# Fitting a nanobody to a Capnocytophaga PIN domain

The target is a PIN domain-containing protein from Capnocytophaga. The site spans helices, loops and a short stretch of strand, mixing hydrophobic and charged side chains. All structures and outcomes here are model predictions, and none comes from an experiment.

Target sequence: MRYLLDTNIILILFQGREKEIRKEIAEILENEKNKFFASIISLNEIIQLYRKKKIKGIDYDRYDTPLKFLKSIITQLPLITYLPFEEKHSLKVATLNFVPKHKDPNDLAIIAHAMSKKMTIISTDDLFPAYQKQGAKVIHNKR

Starting nanobody: QVQLVESGGGLVQPGRSLRLSCAASGYTVSGKYVAWYRQAPGKQRELVASILGEFRINYADSVKGRFTISRDNGKNTVYLQMNSLKPEDTAVYYCNVWFGGYWGQGTQVTVSS

Here is the predicted structure of the unmutated complex.
Amino acid sequence: MRYLLDTNIILILFQGREKEIRKEIAEILENEKNKFFASIISLNEIIQLYRKKKIKGIDYDRYDTPLKFLKSIITQLPLITYLPFEEKHSLKVATLNFVPKHKDPNDLAIIAHAMSKKMTIISTDDLFPAYQKQGAKVIHNKR
Amino acid sequence: QVQLVESGGGLVQPGRSLRLSCAASGYTVSGKYVAWYRQAPGKQRELVASILGEFRINYADSVKGRFTISRDNGKNTVYLQMNSLKPEDTAVYYCNVWFGGYWGQGTQVTVSS
């Protein structure tokens, strides 16, 4: 199975926050038959969160530049393949509608990216499952 | 509780071999993600090798062909066989499981004349 991880799942894995991952999803993550991907958009989101100091539990003295932080994420999570975001993925975004109470354009782009690649999304976002009516495949890590 | 204990480090001459061991307790290594990282003084920790399941094995370019990661599920232990050691391989070597969630205390490898 091919899974696309949202930005928060990447951060949970990087920080070792295993108790925030449901057991069923931990079993997916530990299965050698599964392949894991992320949109390149998630790396840009991580940079934004870093610059705003919004990533809890990060030692900003150890990771004292956004580049050093991003390189650490990539090197410490080597089983994640980062997918380029291309014109066809933007065209897919144009076919989607935000669900009620959802307004994050990066989330919509990540959802469209996964749909374009025919991948199942693993996400902590309570609003992502509503996109299943628009053809997304979502495994929700309820907290 | 998860504990990872690395062993097998030491001082060796260039060209020699060492085998590192990572004995796990409280975590079953069979079929799961395990990795070796290393950190030289003043440098960032870097991936050396990883294994997920039986066949998903990755190596850093600097160690390909010289290092081999393996596991013994009966002993719940992961190994790093390090052949043709170079001074550049000098570092503390760490065992890691669960995508960065658990780390051992490290074992020192020093390669010098």

Residues are numbered sequentially along each chain, not by an antibody scheme. The starting nanobody is the first working design.

## S to D at position 50, F to W at position 99

Predicted affinity rises sharply with this pair. In the binder's CDR3, F99 rests on target L13, L29 and L79; the larger W99 also reaches target F36, L77 and I80. CDR2 position 50 only grazes target P78 either way. Fuller hydrophobic packing is the likelier explanation, though neither mutation is tested alone. Both enter the working design.

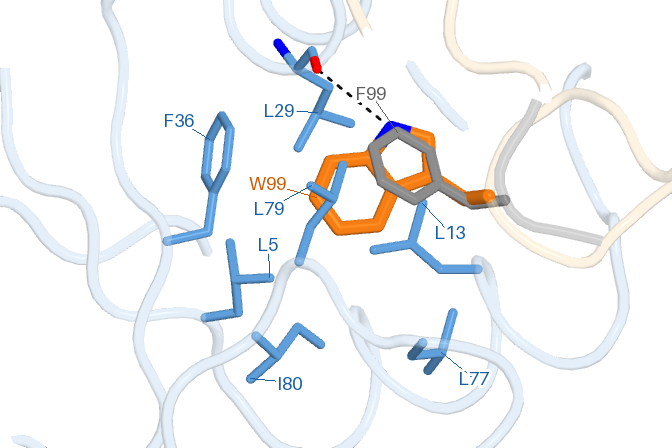
F to W at position 99, with the old side chain gray, the new one orange, and target residues including L13, L29, F36 and L79 blue. These views use one predicted model apiece and draw its polar contacts as dashes; the text goes by what most predictions agree on, which may be fewer bonds.

## Y to K at position 33, G to L at position 101

This variant is predicted to be strongly deleterious and is dropped. Binder Y33, in CDR1, had lain against target L79, while binder G101 skimmed target L13, Q15 and G16. The model cannot place the variant reliably, so a charge beside leucine and crowding at the glycine both remain possible causes.

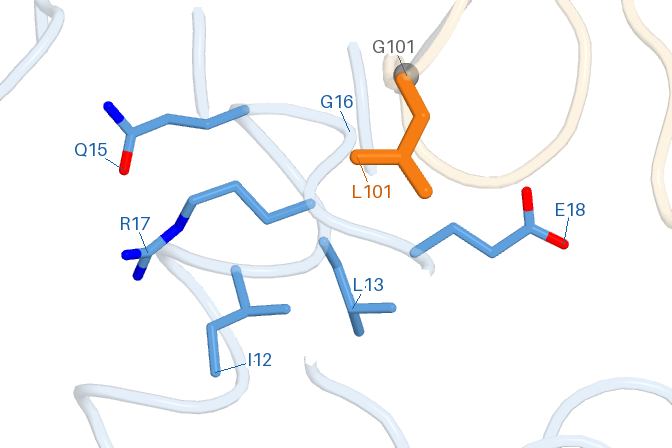
G to L at position 101, overlaid on the earlier pose near target L13, Q15 and G16.

## Y to F at position 33

The predicted effect is positive, and F33 joins the working design. Without its hydroxyl, the ring contacts target P78 as well as L79, plausibly suiting this nonpolar patch. Binder G53 and G100 gain backbone hydrogen bonds to target E32 and L13 respectively, although binder R56 loses its bond to target N34.

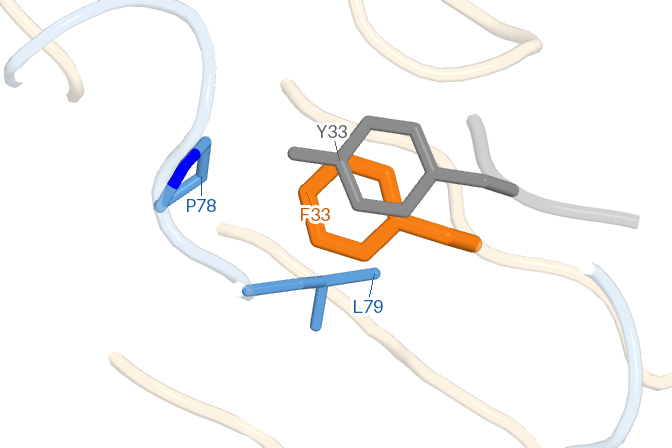
Y to F at position 33, beside target P78 and L79.

## L to V at position 52, G to V at position 100

Together these are expected to hurt badly, and neither is kept. Binder L52, in CDR2, had touched target E32, and binder G100 had bonded to the target L13 backbone. No trustworthy pose emerges, but branched valine may restrict the CDR3 conformation that glycine allows.

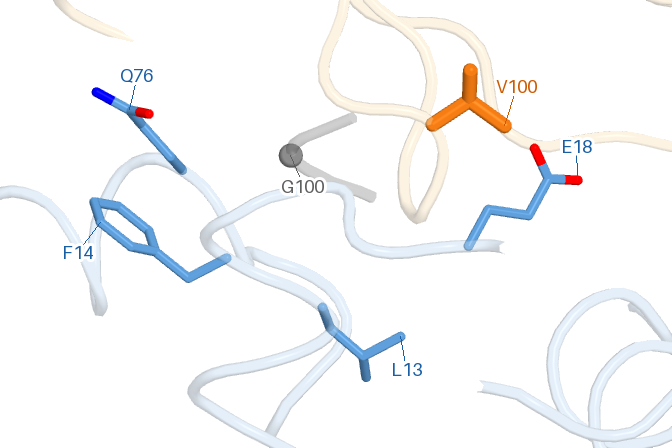
G to V at position 100, overlaid on the earlier pose near target L13 and F14.

## F to I at position 33, G to L at position 53, E to S at position 54

Predicted affinity falls, so the working design stands. The nanobody docks differently: its position 33 leaves target P78 and L79 for E30. Binder L53 trades glycine's bond to target E32 for contacts with target L29 and E30, and binder S54 also bonds to E30. These new contacts apparently cannot replace the old arrangement.

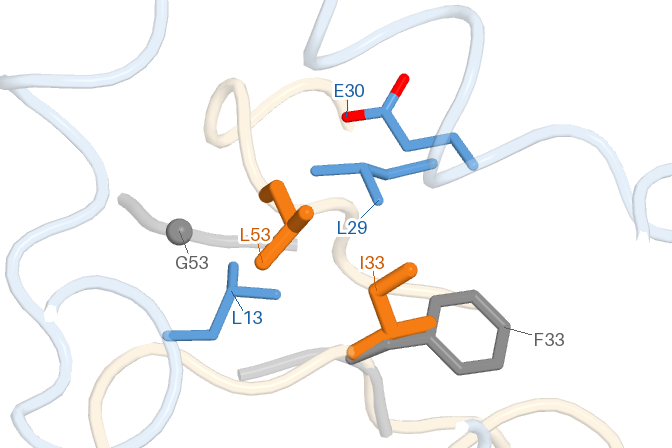
G to L at position 53 and F to I at position 33, near target L29 and E30, with the old binder overlaid on the new pose.

## G to F at position 100

This mutation is expected to reduce affinity and is set aside. The backbone bond to target L13 disappears, and the new ring leans on target E18. The pose shifts, moving binder W98 from target G16 and E18 toward L29 and F36. The loop seems unable to take the bulk without rearranging.

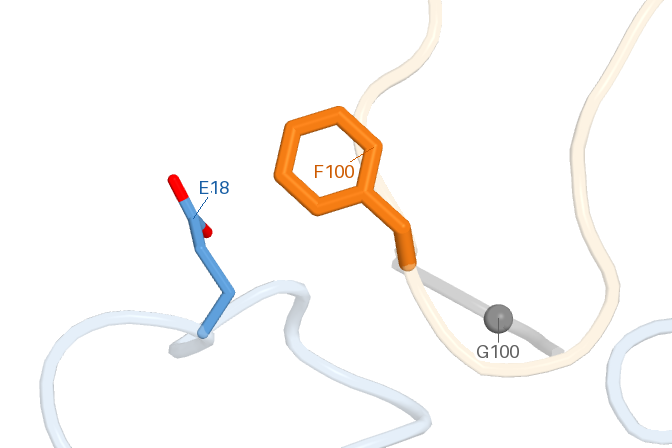
G to F at position 100, beside target E18, with the old binder overlaid on the new pose.

## F to M at position 33, W to F at position 98, G to I at position 100

The predicted effect is strongly negative, with no dependable pose, and the variant is discarded. Binder W98 had covered target L13, G16, R17, E18 and I21 and hydrogen-bonded to E30; phenylalanine is smaller and cannot donate that bond. The binder's F33 ring and G100 also go, so the cause is ambiguous.

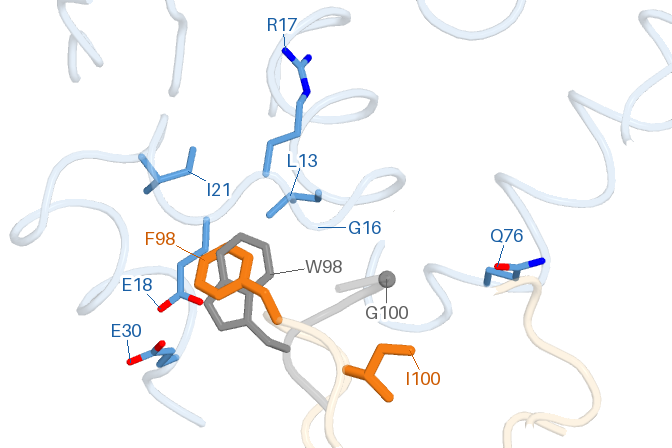
W to F at position 98 and G to I at position 100, near target L13, E18 and E30.

## K to I at position 32

Predicted affinity drops steeply, so lysine stays. Binder K32, in CDR1, had packed against target E30 and formed a salt bridge with it. Isoleucine cannot pair with that charge, which may explain why the model finds no convincing pose.

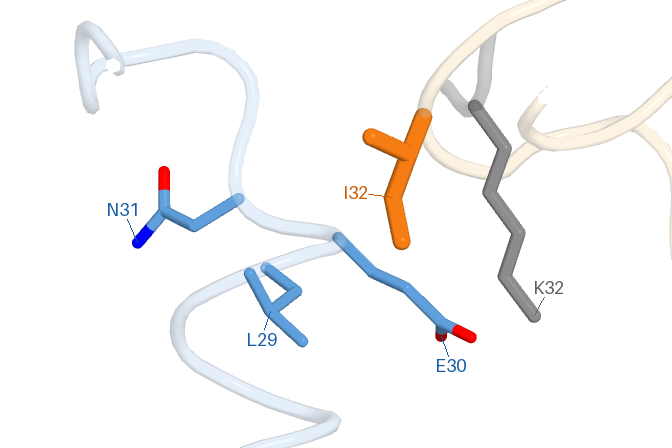
K to I at position 32, overlaid on the earlier pose near target E30.

## G to D at position 101

This change is expected to hurt considerably and is not retained. Glycine had brushed target L13 and G16; aspartate makes no stable contact. The pose shifts, costing binder K32 its salt bridge and framework Y37 its contacts with target T75 and Q76. Tight space or the site's nearby glutamates could be responsible.

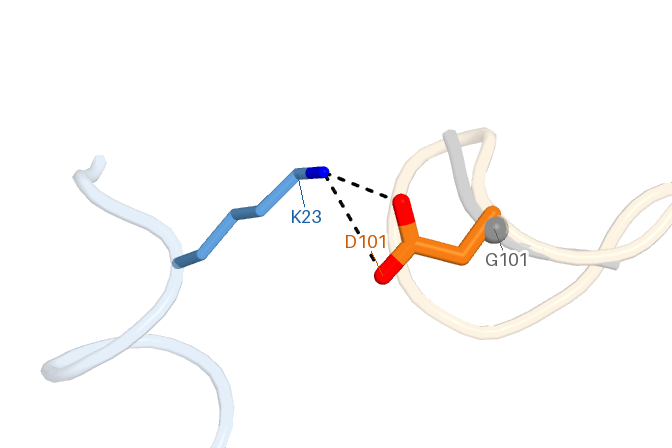
G to D at position 101, with target K23 and the old binder overlaid on the new pose.

## W to F at position 98, Y to W at position 102

The pair is predicted to be highly deleterious and is left behind. Of tryptophan's broad footprint, binder F98 keeps only target E18. Binder W102 still touches E18 but lacks tyrosine's hydrogen bond, and binder G100 loses its bond to target L13. Both packing and polar anchoring appear to suffer.

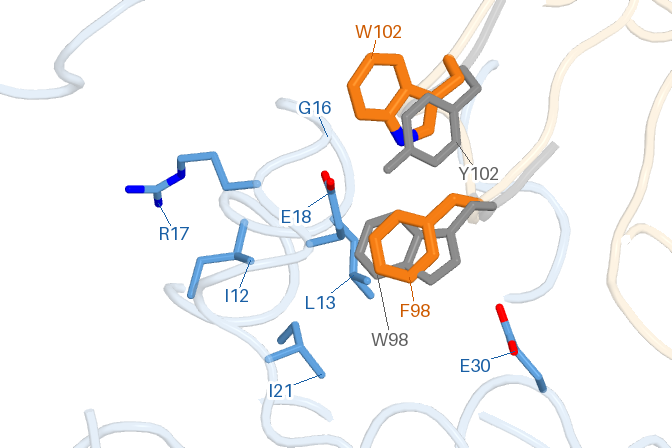
W to F at position 98 and Y to W at position 102, near target G16, E18 and E30.

## G to I at position 100

On its own, this mutation is expected to reduce affinity greatly, so glycine remains. As with phenylalanine, the bond to target L13 gives way to packing on target E18, and binder W98 slides toward target L29 and F36. Framework L47 also leaves target P78, suggesting the disturbance spreads beyond CDR3.

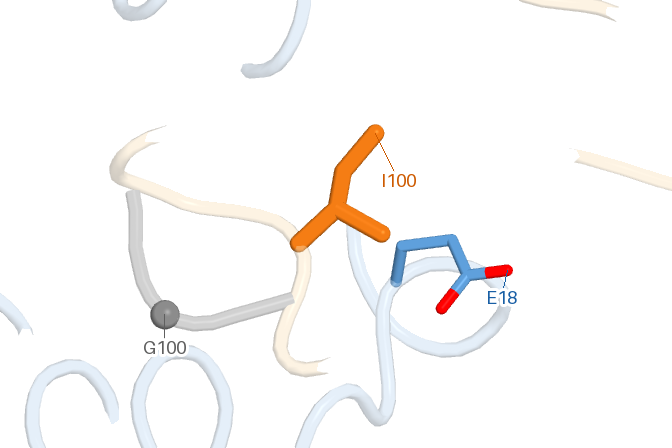
G to I at position 100, beside target E18, with the old binder overlaid on the new pose.

## F to W at position 33, G to L at position 100

The predicted effect is negative, and neither mutation carries forward. Binder W33 preserves the contacts with target P78 and L79. Binder L100 reaches target F14 and L77 but gives up the L13 bond, while binder W98 and G53 lose theirs to target E30 and E32. The added hydrophobic contact seems a poor exchange.

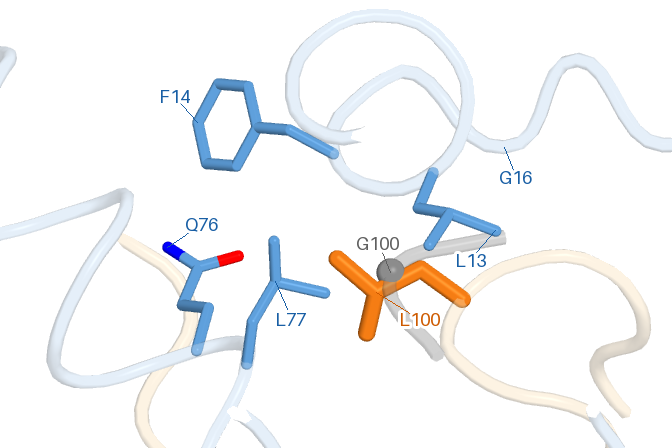
G to L at position 100, near target L13, F14 and L77.

## Y to K at position 27, F to Y at position 33, L to F at position 52

This combination is expected to enhance affinity and becomes the working design. In CDR1, Y27 had hardly reached target E30; K27 forms salt bridges with both E18 and E30. Binder F52 extends from target E32 onto E30, N31 and L79, while binder Y33 keeps L79 but loses P78. Binder W98 gains a bond to target E18. Charge pairing and broader packing may both contribute, but no mutation is isolated.

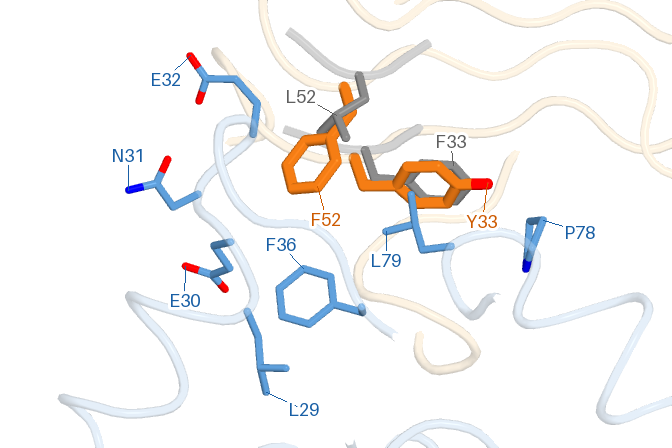
L to F at position 52 and F to Y at position 33, near target E30, E32 and L79.

## Y to F at position 102

Predicted affinity falls, and tyrosine is retained. The ring still touches target E18, but the hydrogen bond goes with the hydroxyl. Binder W98 and G100 also lose their bonds to target E18 and L13, suggesting that this hydroxyl helps seat CDR3.

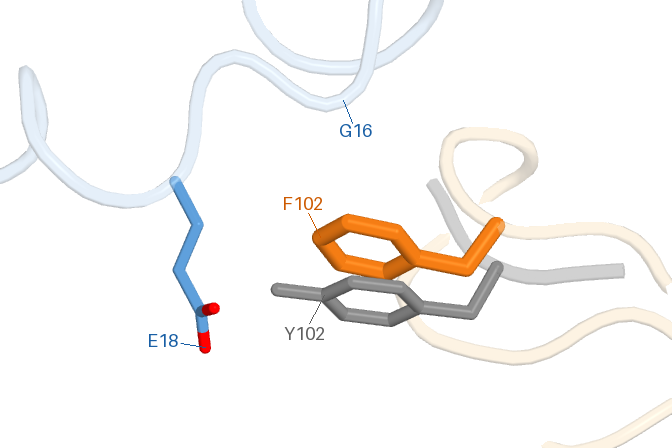
Y to F at position 102, beside target G16 and E18.

## W to E at position 98, W to S at position 99

These mutations are predicted to be severely deleterious and are rejected. No credible pose remains. Serine probably cannot fill the hydrophobic patch under binder W99, while glutamate replaces a hydrogen-bond donor to target E18 and E30 with a like charge.

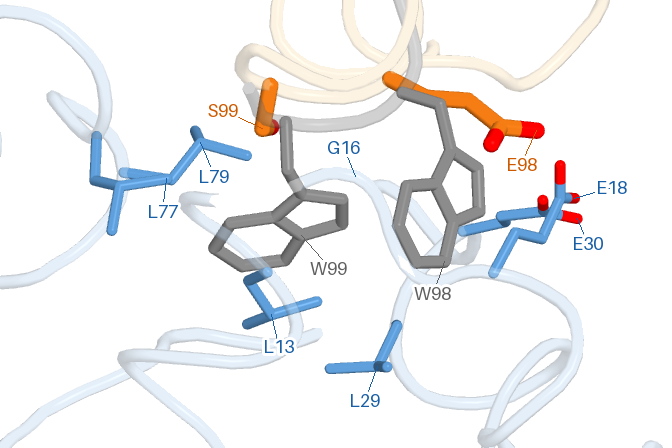
W to E at position 98 and W to S at position 99, overlaid on the earlier pose near target L13, E18, E30 and L79.

## D to S at position 50, W to E at position 98, G to E at position 101

The variant is expected to hurt greatly and is not adopted. Binder D50 and G101 had made only glancing contacts, whereas W98 was central. Two new negative charges facing an acidic region could explain the lack of a reliable pose, though the individual effects are unknown.

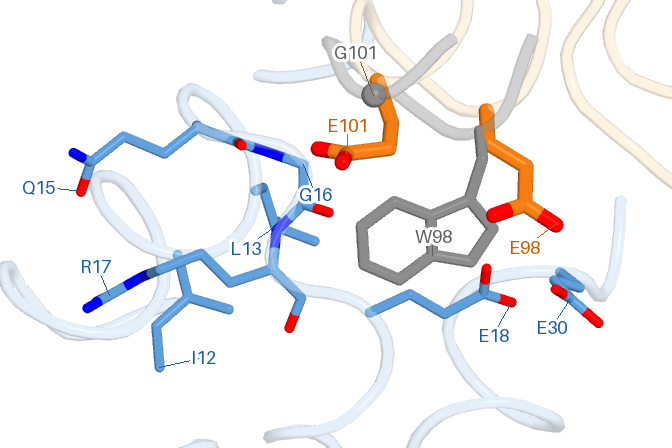
W to E at position 98 and G to E at position 101, overlaid on the earlier pose near target G16, E18 and E30.

## What this target wants from a binder

The best design differs from the start at K27, D50, F52 and W99. Its modelled interface is confident, and its predicted affinity is much higher.

Final nanobody: QVQLVESGGGLVQPGRSLRLSCAASGKTVSGKYVAWYRQAPGKQRELVADIFGEFRINYADSVKGRFTISRDNGKNTVYLQMNSLKPEDTAVYYCNVWWGGYWGQGTQVTVSS

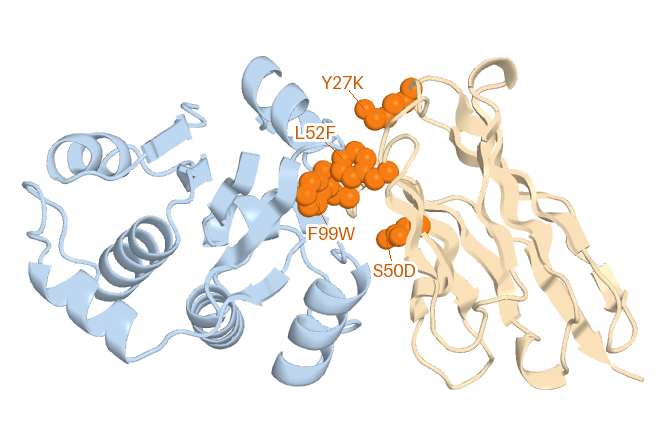
The final complex, target pale blue and binder pale orange, with side chains that differ from the start as orange spheres.

The predictions favor large aromatics on the hydrophobic patch: binder W99 over target L13, L29, F36 and L77, with binder F52 and a ring at position 33 beside target L79. For target E18 and E30, they favor positive charges and hydrogen-bond donors, supplied by binder K27, K32, W98 and Y102. Support for K27, F52 and W99 comes from combined mutations, while K32 and Y102 are tested individually.

They also favor glycine at binder positions 100 and 101, where every variant carrying a replacement fares worse. The changes to avoid are bulk at those glycines, acidic residues in this stretch of CDR3, smaller side chains in place of its two tryptophans, and removal of the K32 charge or Y102 hydroxyl.